The target was the CRISPR-associated endoribonuclease Cas2 from Lawsonella, possibly a single domain of it. Its site spanned two helical stretches, one bearing Q27, E31, Y34 and L35 and the other running from G57 to M65, followed by a short loop.

Target sequence: MSEQKVWSLVMFDVPTKTKTQVRAYTQLHKELLYLGFTHLQHSVYARYVPFVEPIAGIYKCIKAMCPPGGDIRMILISDSQWGKQVRIFNEEEEKPEDPPEQLEIF

The binder was a 120-residue nanobody, numbered here sequentially along the chain rather than by an antibody scheme.

Starting sequence: QVQLQESGGGLVQPGGSLRLSCTASESKVRIFLMGWYRQISGKERELVARINIMGTGTDYSDSVKGRFTITRDNTKNTVYLQMNSLKRGDTAVYYCNALGAYGGEVYDIWGQGTQVTVSS

All structures and binding outcomes here were predicted in silico, not measured. At the start, the binder's CDR1 paired R30 with target E31 in a salt bridge and set F32 against both helices. In CDR2, N52 hydrogen-bonded to the backbone of target A64, while in CDR3, L99 and V106 leaned on the helix around target C61. Each round made two substitutions in the binder and was compared with the reference, the best design up to then.

In round 1, G57R in CDR2 and V106G in CDR3 were predicted to be favorable. Binder G57 had made no lasting contact, and the arginine only grazed target K63 and C66. Removing the valine gave up packing against target G57, I58 and C61, and binder L99 also lost C61. However, binder D108 gained a salt bridge to target K60, perhaps because a more flexible CDR3 could settle differently. Both substitutions entered the reference.

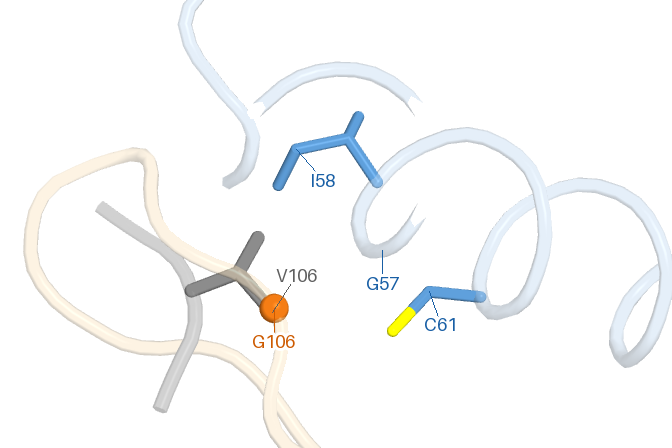
V106G beside target G57, I58 and C61, with the old side chain gray, the new one orange and target residues blue. In every panel, a dashed line is a polar contact in that particular model; the description keeps to bonds found in a majority of the models.

With R30W in CDR1 and M54H in CDR2, round 2's binder was expected to bind far less avidly. The model could not place it reliably. R30 had paired with target E31 and rested on Y34, while M54 had lain against target Q27 and M65. Tryptophan offers no positive charge, and histidine is more polar and less pliable than methionine, so either could have been responsible.

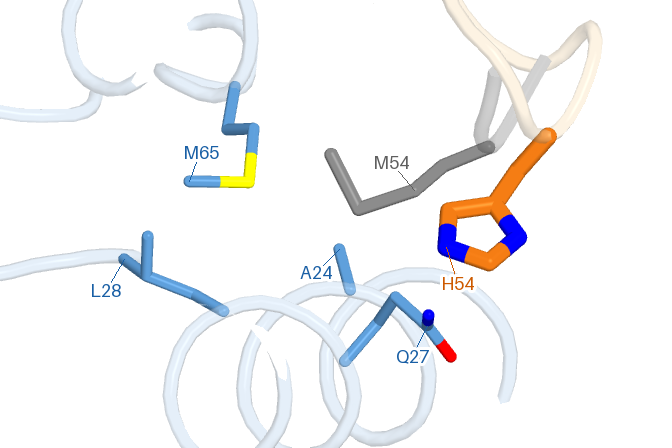
M54H, overlaid on the earlier pose, with target A24, Q27, L28 and M65.

Round 3's L99M and E105S, both in CDR3, gave a much worse predicted binder, again without a dependable pose. L99 had packed against target K60, whereas E105 had only brushed target P54 and I58. The branched leucine may have braced the loop better than methionine, but such modest contacts did not explain so large a drop.

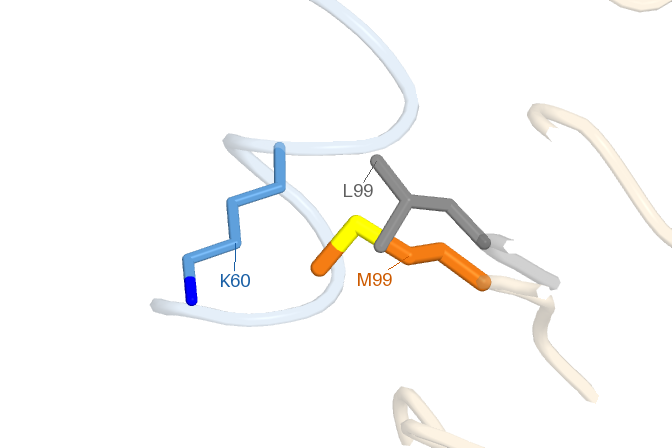
L99M next to target K60.

Binding-wise, round 4's variant, with T56N in CDR2 and Y102N in CDR3, was predicted to be essentially unchanged. Position 56 still skimmed target A24 and P68, now also P67, and position 102 still skimmed target Y34. Both seemed to lie at the rim, where even losing an aromatic ring cost little. The reference was kept.

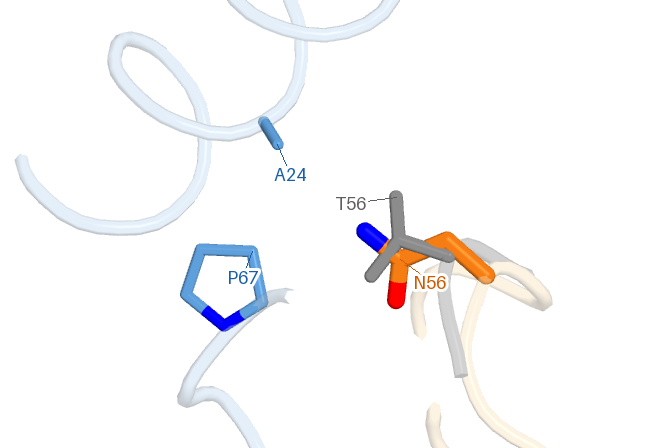
T56N near target A24 and P67.

In round 5, R30K and the CDR3 substitution A101Y were computed to be strongly unfavorable. No convincing complex emerged. Lysine kept the charge that R30 had offered target E31, though not arginine's broad, flat tip. A101 had hydrogen-bonded to target Y34 through its backbone, and a tyrosine may have been too large for that spot.

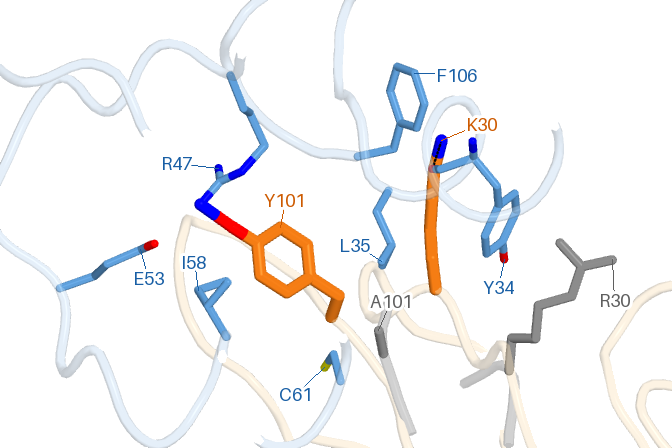
A101Y and R30K with target Y34, L35, R47, E53, I58, C61 and F106.

With G104Y and D108Q in CDR3, round 6's binder was expected to bind much as before. The tyrosine kept the glycine's backbone hydrogen bond to target R47 and added packing against R47 and P50, while binder R57 gained a hydrogen bond to the backbone of target K63. The neutral glutamine, though, gave up the salt bridge to target K60. Gains and losses may have cancelled, and neither substitution was retained.

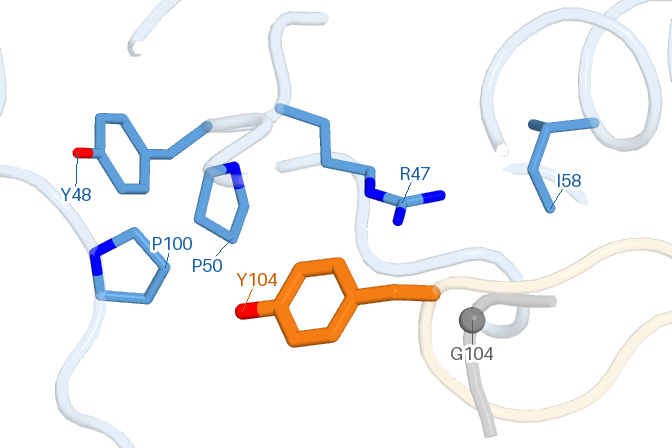
G104Y with target R47, Y48, P50, I58 and P100.

Round 7 combined N52Y and G106Y, yielding a far worse predicted binder whose placement was uncertain. N52's small amide had hydrogen-bonded to the backbone of target A64, a geometry tyrosine would struggle to copy. Binder G106 had sat just off target G57 and I58, where a ring might have crowded the helix.

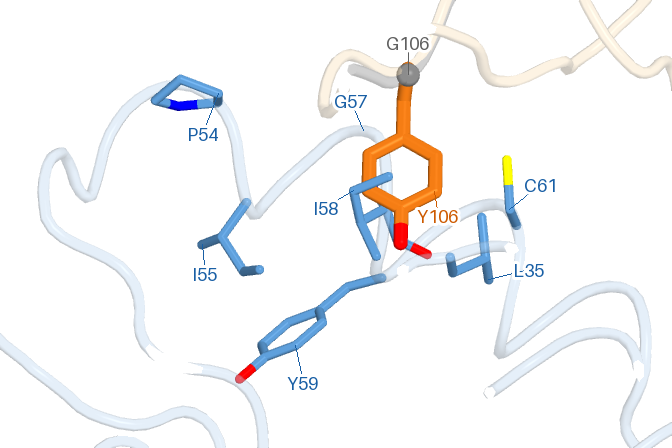
G106Y, overlaid on the earlier pose, with target L35, P54, I55, G57, I58, Y59 and C61.

In round 8, the R30H and F32G variant was severely impaired in predicted binding. It had no trustworthy pose. F32 had touched target E31, Y34, L35, C61 and M65, so glycine presumably emptied the middle of the interface. Histidine, short and mostly neutral, was also an unlikely replacement in the salt bridge to target E31.

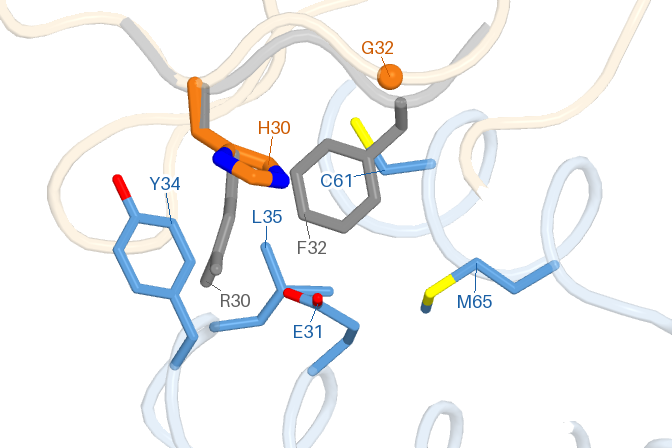
F32G and R30H, overlaid on the earlier pose, with target E31, Y34, L35, C61 and M65.

Round 9's R30N and G103D were modelled as highly unfavorable, and the binder found no clear seat. Asparagine lacked the reach and charge that R30 had brought to target E31 and Y34. G103, in CDR3, had only grazed target F106, but aspartate could have restricted the loop's shape.

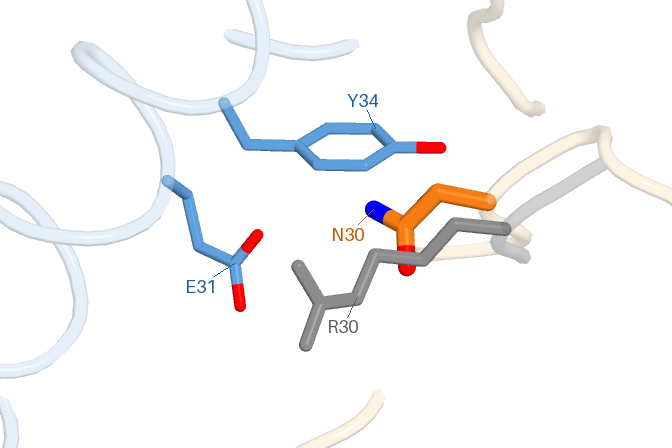
R30N, overlaid on the earlier pose, with target E31 and Y34.

With F32Y and the CDR3 substitution G100I, round 10's binder was expected to bind more avidly. The ring at 32 gave up target Y34 but kept E31, L35, C61 and M65, and gained a hydrogen bond to E31, a natural partner for a tyrosine hydroxyl. I100, like the glycine, hardly met target C61, yet binder L99 regained that residue and binder E105 settled against target P54. The new hydrogen bond and a firmer CDR3 may both have helped. This variant became the reference.

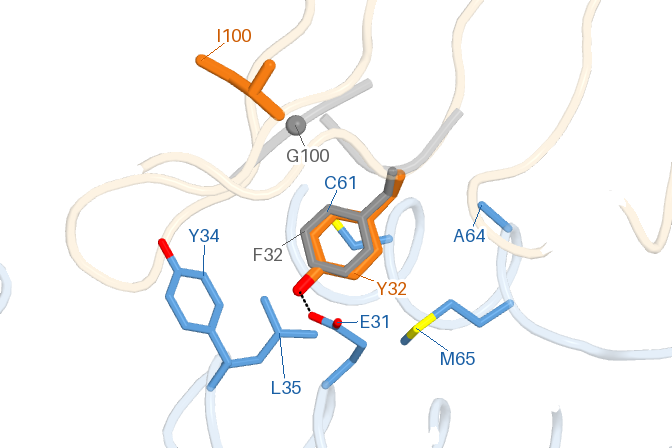
F32Y and G100I with target E31, Y34, L35, C61, A64 and M65.

Round 11 brought G55T in CDR2 and A101L, giving a far better predicted binder. Alanine had by then only brushed target Y34, L35 and C61. Leucine packed against all three, plausibly filling a hydrophobic hollow between the helices. T55 lightly touched target Q27 and M65, where glycine had made no lasting contact.

The pose also shifted. Binder Y32 traded target L35 for A64, M54 exchanged packing on target A24 and Q27 for a backbone hydrogen bond to Q27, and R57 hydrogen-bonded to the backbone of target C66. The gain could thus not be assigned to leucine alone, and both substitutions were carried forward.

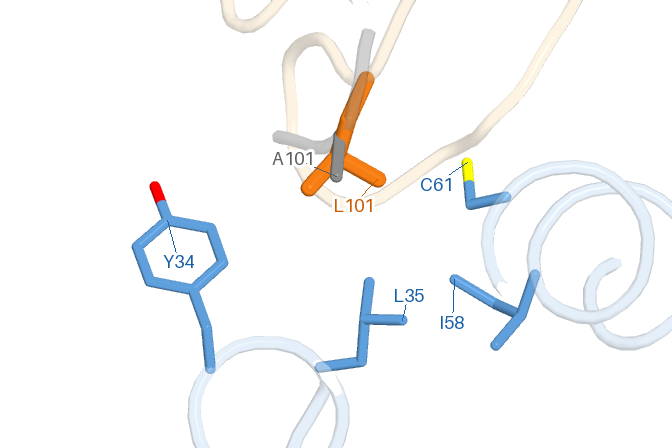
A101L among target Y34, L35, I58 and C61.

Predicted binding of round 12's L101I and G106I variant was badly impaired, with no reliable pose. Isoleucine is as hydrophobic as leucine but branches nearer the backbone, so it may have fitted target Y34, L35 and C61 poorly. The other isoleucine added bulk where binder G106 had skirted target G57 and C61.

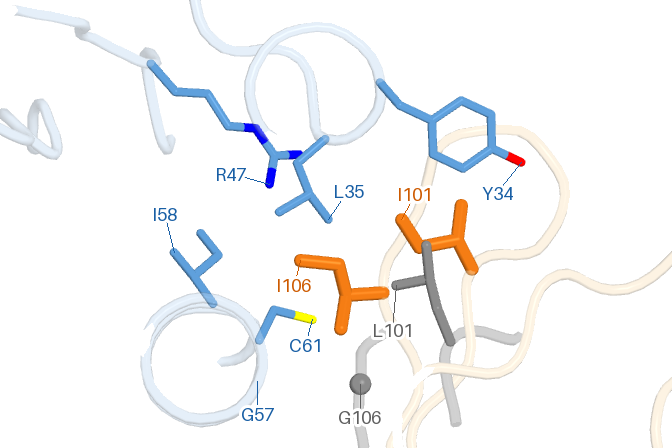
L101I and G106I with target Y34, L35, R47, G57, I58 and C61.

In round 13, Y32W and G104W were predicted to be very unfavorable, leaving the binder's position unresolved. Tryptophan removed the hydroxyl available to target E31 and had to fit a larger ring against C61, A64 and M65. G104 had merely grazed target I58 and had accepted tyrosine in an earlier reference, making position 32 the likelier cause.

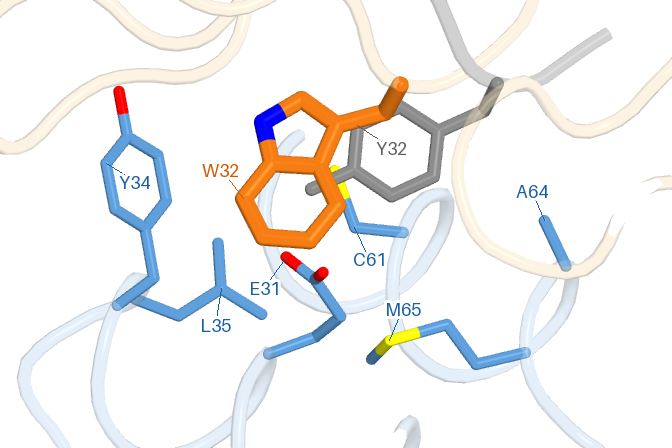
Y32W with target E31, Y34, L35, C61, A64 and M65.

With R30I and L33Y in CDR1, round 14's binder was expected to bind much less avidly. No credible pose was found. Isoleucine could not form R30's salt bridge to target E31, and tyrosine may have been too long for the place where L33 had rested on target A64.

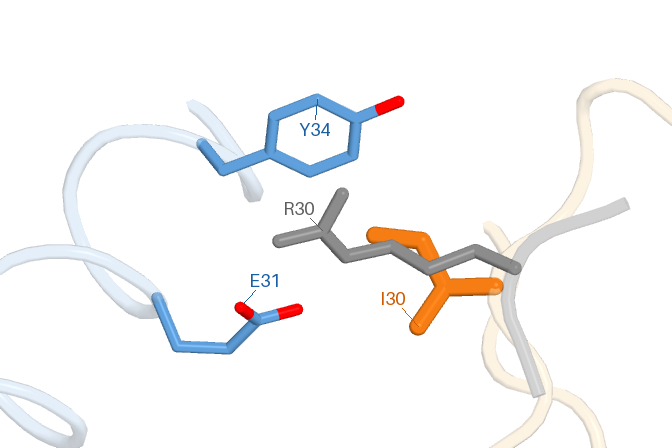
R30I, overlaid on the earlier pose, with target E31 and Y34.

Round 15's R30K and D108N made a far worse predicted binder. Here the contacts could be read, and lysine preserved both the salt bridge to target E31 and the packing on Y34. N108 only brushed target K60, losing that salt bridge. Binder L101 also left target C61, although E105 gained target P54. Since losing the K60 pairing had been tolerated alongside G104Y in round 6, it might not have accounted for the whole drop.

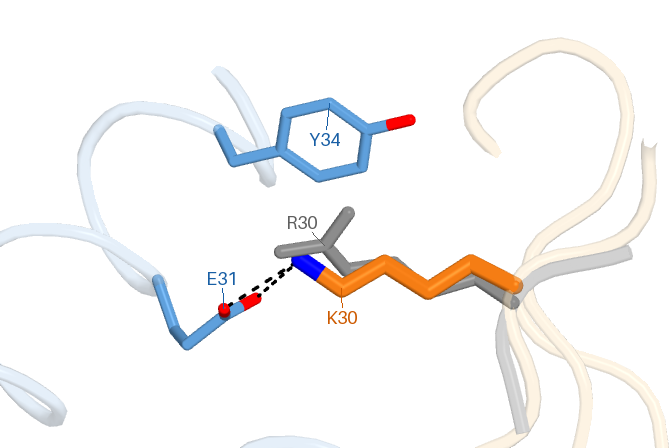
R30K beside target E31 and Y34.

In modelled binding, round 16's L33Y and M54W variant was greatly impaired. Y33 only skimmed target K60 and A64, where leucine had packed on A64. W54 covered target Q27, E31 and M65 but lost the backbone hydrogen bond to Q27. Binder R57 let go of target C66 and P68, and L99 replaced L101 against target C61. The larger rings seemed to have pushed neighboring residues out of place.

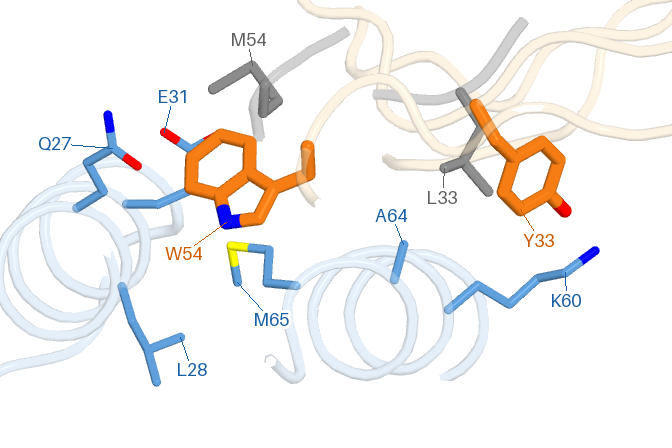
M54W and L33Y with target Q27, L28, E31, K60, A64 and M65.

In round 17, R30V and I100F were computed to be deeply unfavorable, and the pose was indeterminate. Valine was too short and nonpolar to pair with target E31 as R30 had. I100 had scarcely touched target C61, so any harm from phenylalanine may have come through the shape of CDR3.

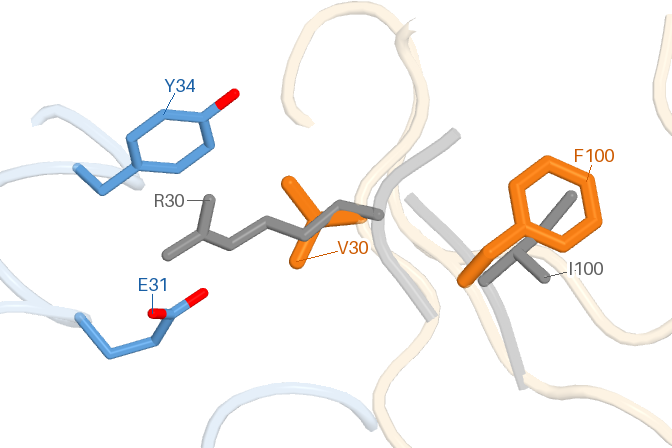
R30V, overlaid on the earlier pose, with target E31 and Y34.

With Y32W and T55E, round 18's binder was expected to bind far less avidly, and it could not be placed with confidence. T55 had only brushed target Q27 and M65, though glutamate added a negative charge there. Y32W had now fared poorly with two different partners, suggesting that tryptophan could not reproduce tyrosine's snug fit and hydrogen bond to target E31.

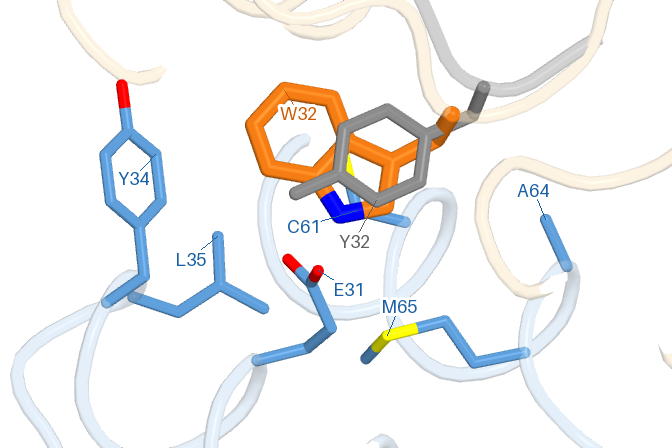
Y32W among target E31, Y34, L35, C61, A64 and M65.

The best design was therefore the round 11 reference, carrying F32Y, G55T, G57R, G100I, A101L and V106G. Its interface was modelled with confidence, and its predicted binding far exceeded that of the start.

Final sequence: QVQLQESGGGLVQPGGSLRLSCTASESKVRIYLMGWYRQISGKERELVARINIMTTRTDYSDSVKGRFTITRDNTKNTVYLQMNSLKRGDTAVYYCNALILYGGEGYDIWGQGTQVTVSS

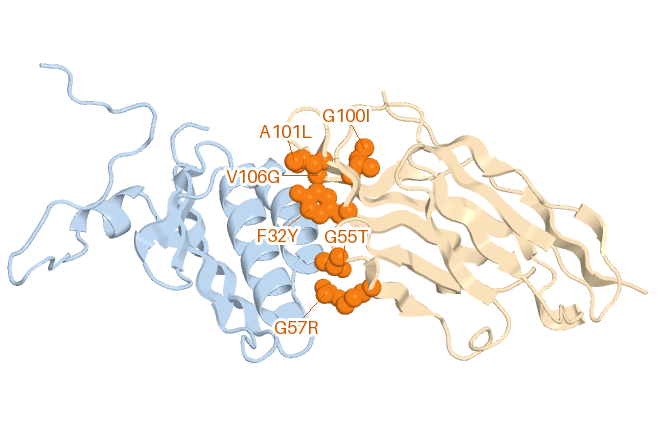
The final complex, with the target pale blue, the binder pale orange and side chains that differ from the start as orange spheres.

For this target, the predictions favored a closely fitted hydrophobic center flanked by polar anchors. The center wanted tyrosine at binder position 32, hydrogen-bonded to target E31 and lying against C61, A64 and M65, and leucine at 101, against target Y34, L35 and C61. Binder L33, M54 and L99 extended the packing to target A64, M65 and K60, respectively. Around them, binder R30 and D108 formed salt bridges with target E31 and K60, while N52 and R57 hydrogen-bonded to the target backbone at A64 and C66. Binder positions 56 and 102 appeared more forgiving.

The predictions argued against replacing binder R30, since every variant that did so fell sharply, even with lysine. They also disfavored glycine or tryptophan at 32, aromatic rings at 33, 52 and 54, tyrosine or isoleucine at 101, and bulk at 106. Because substitutions always came in pairs, these preferences remained inferences, best supported where the same position gave the same result with different partners.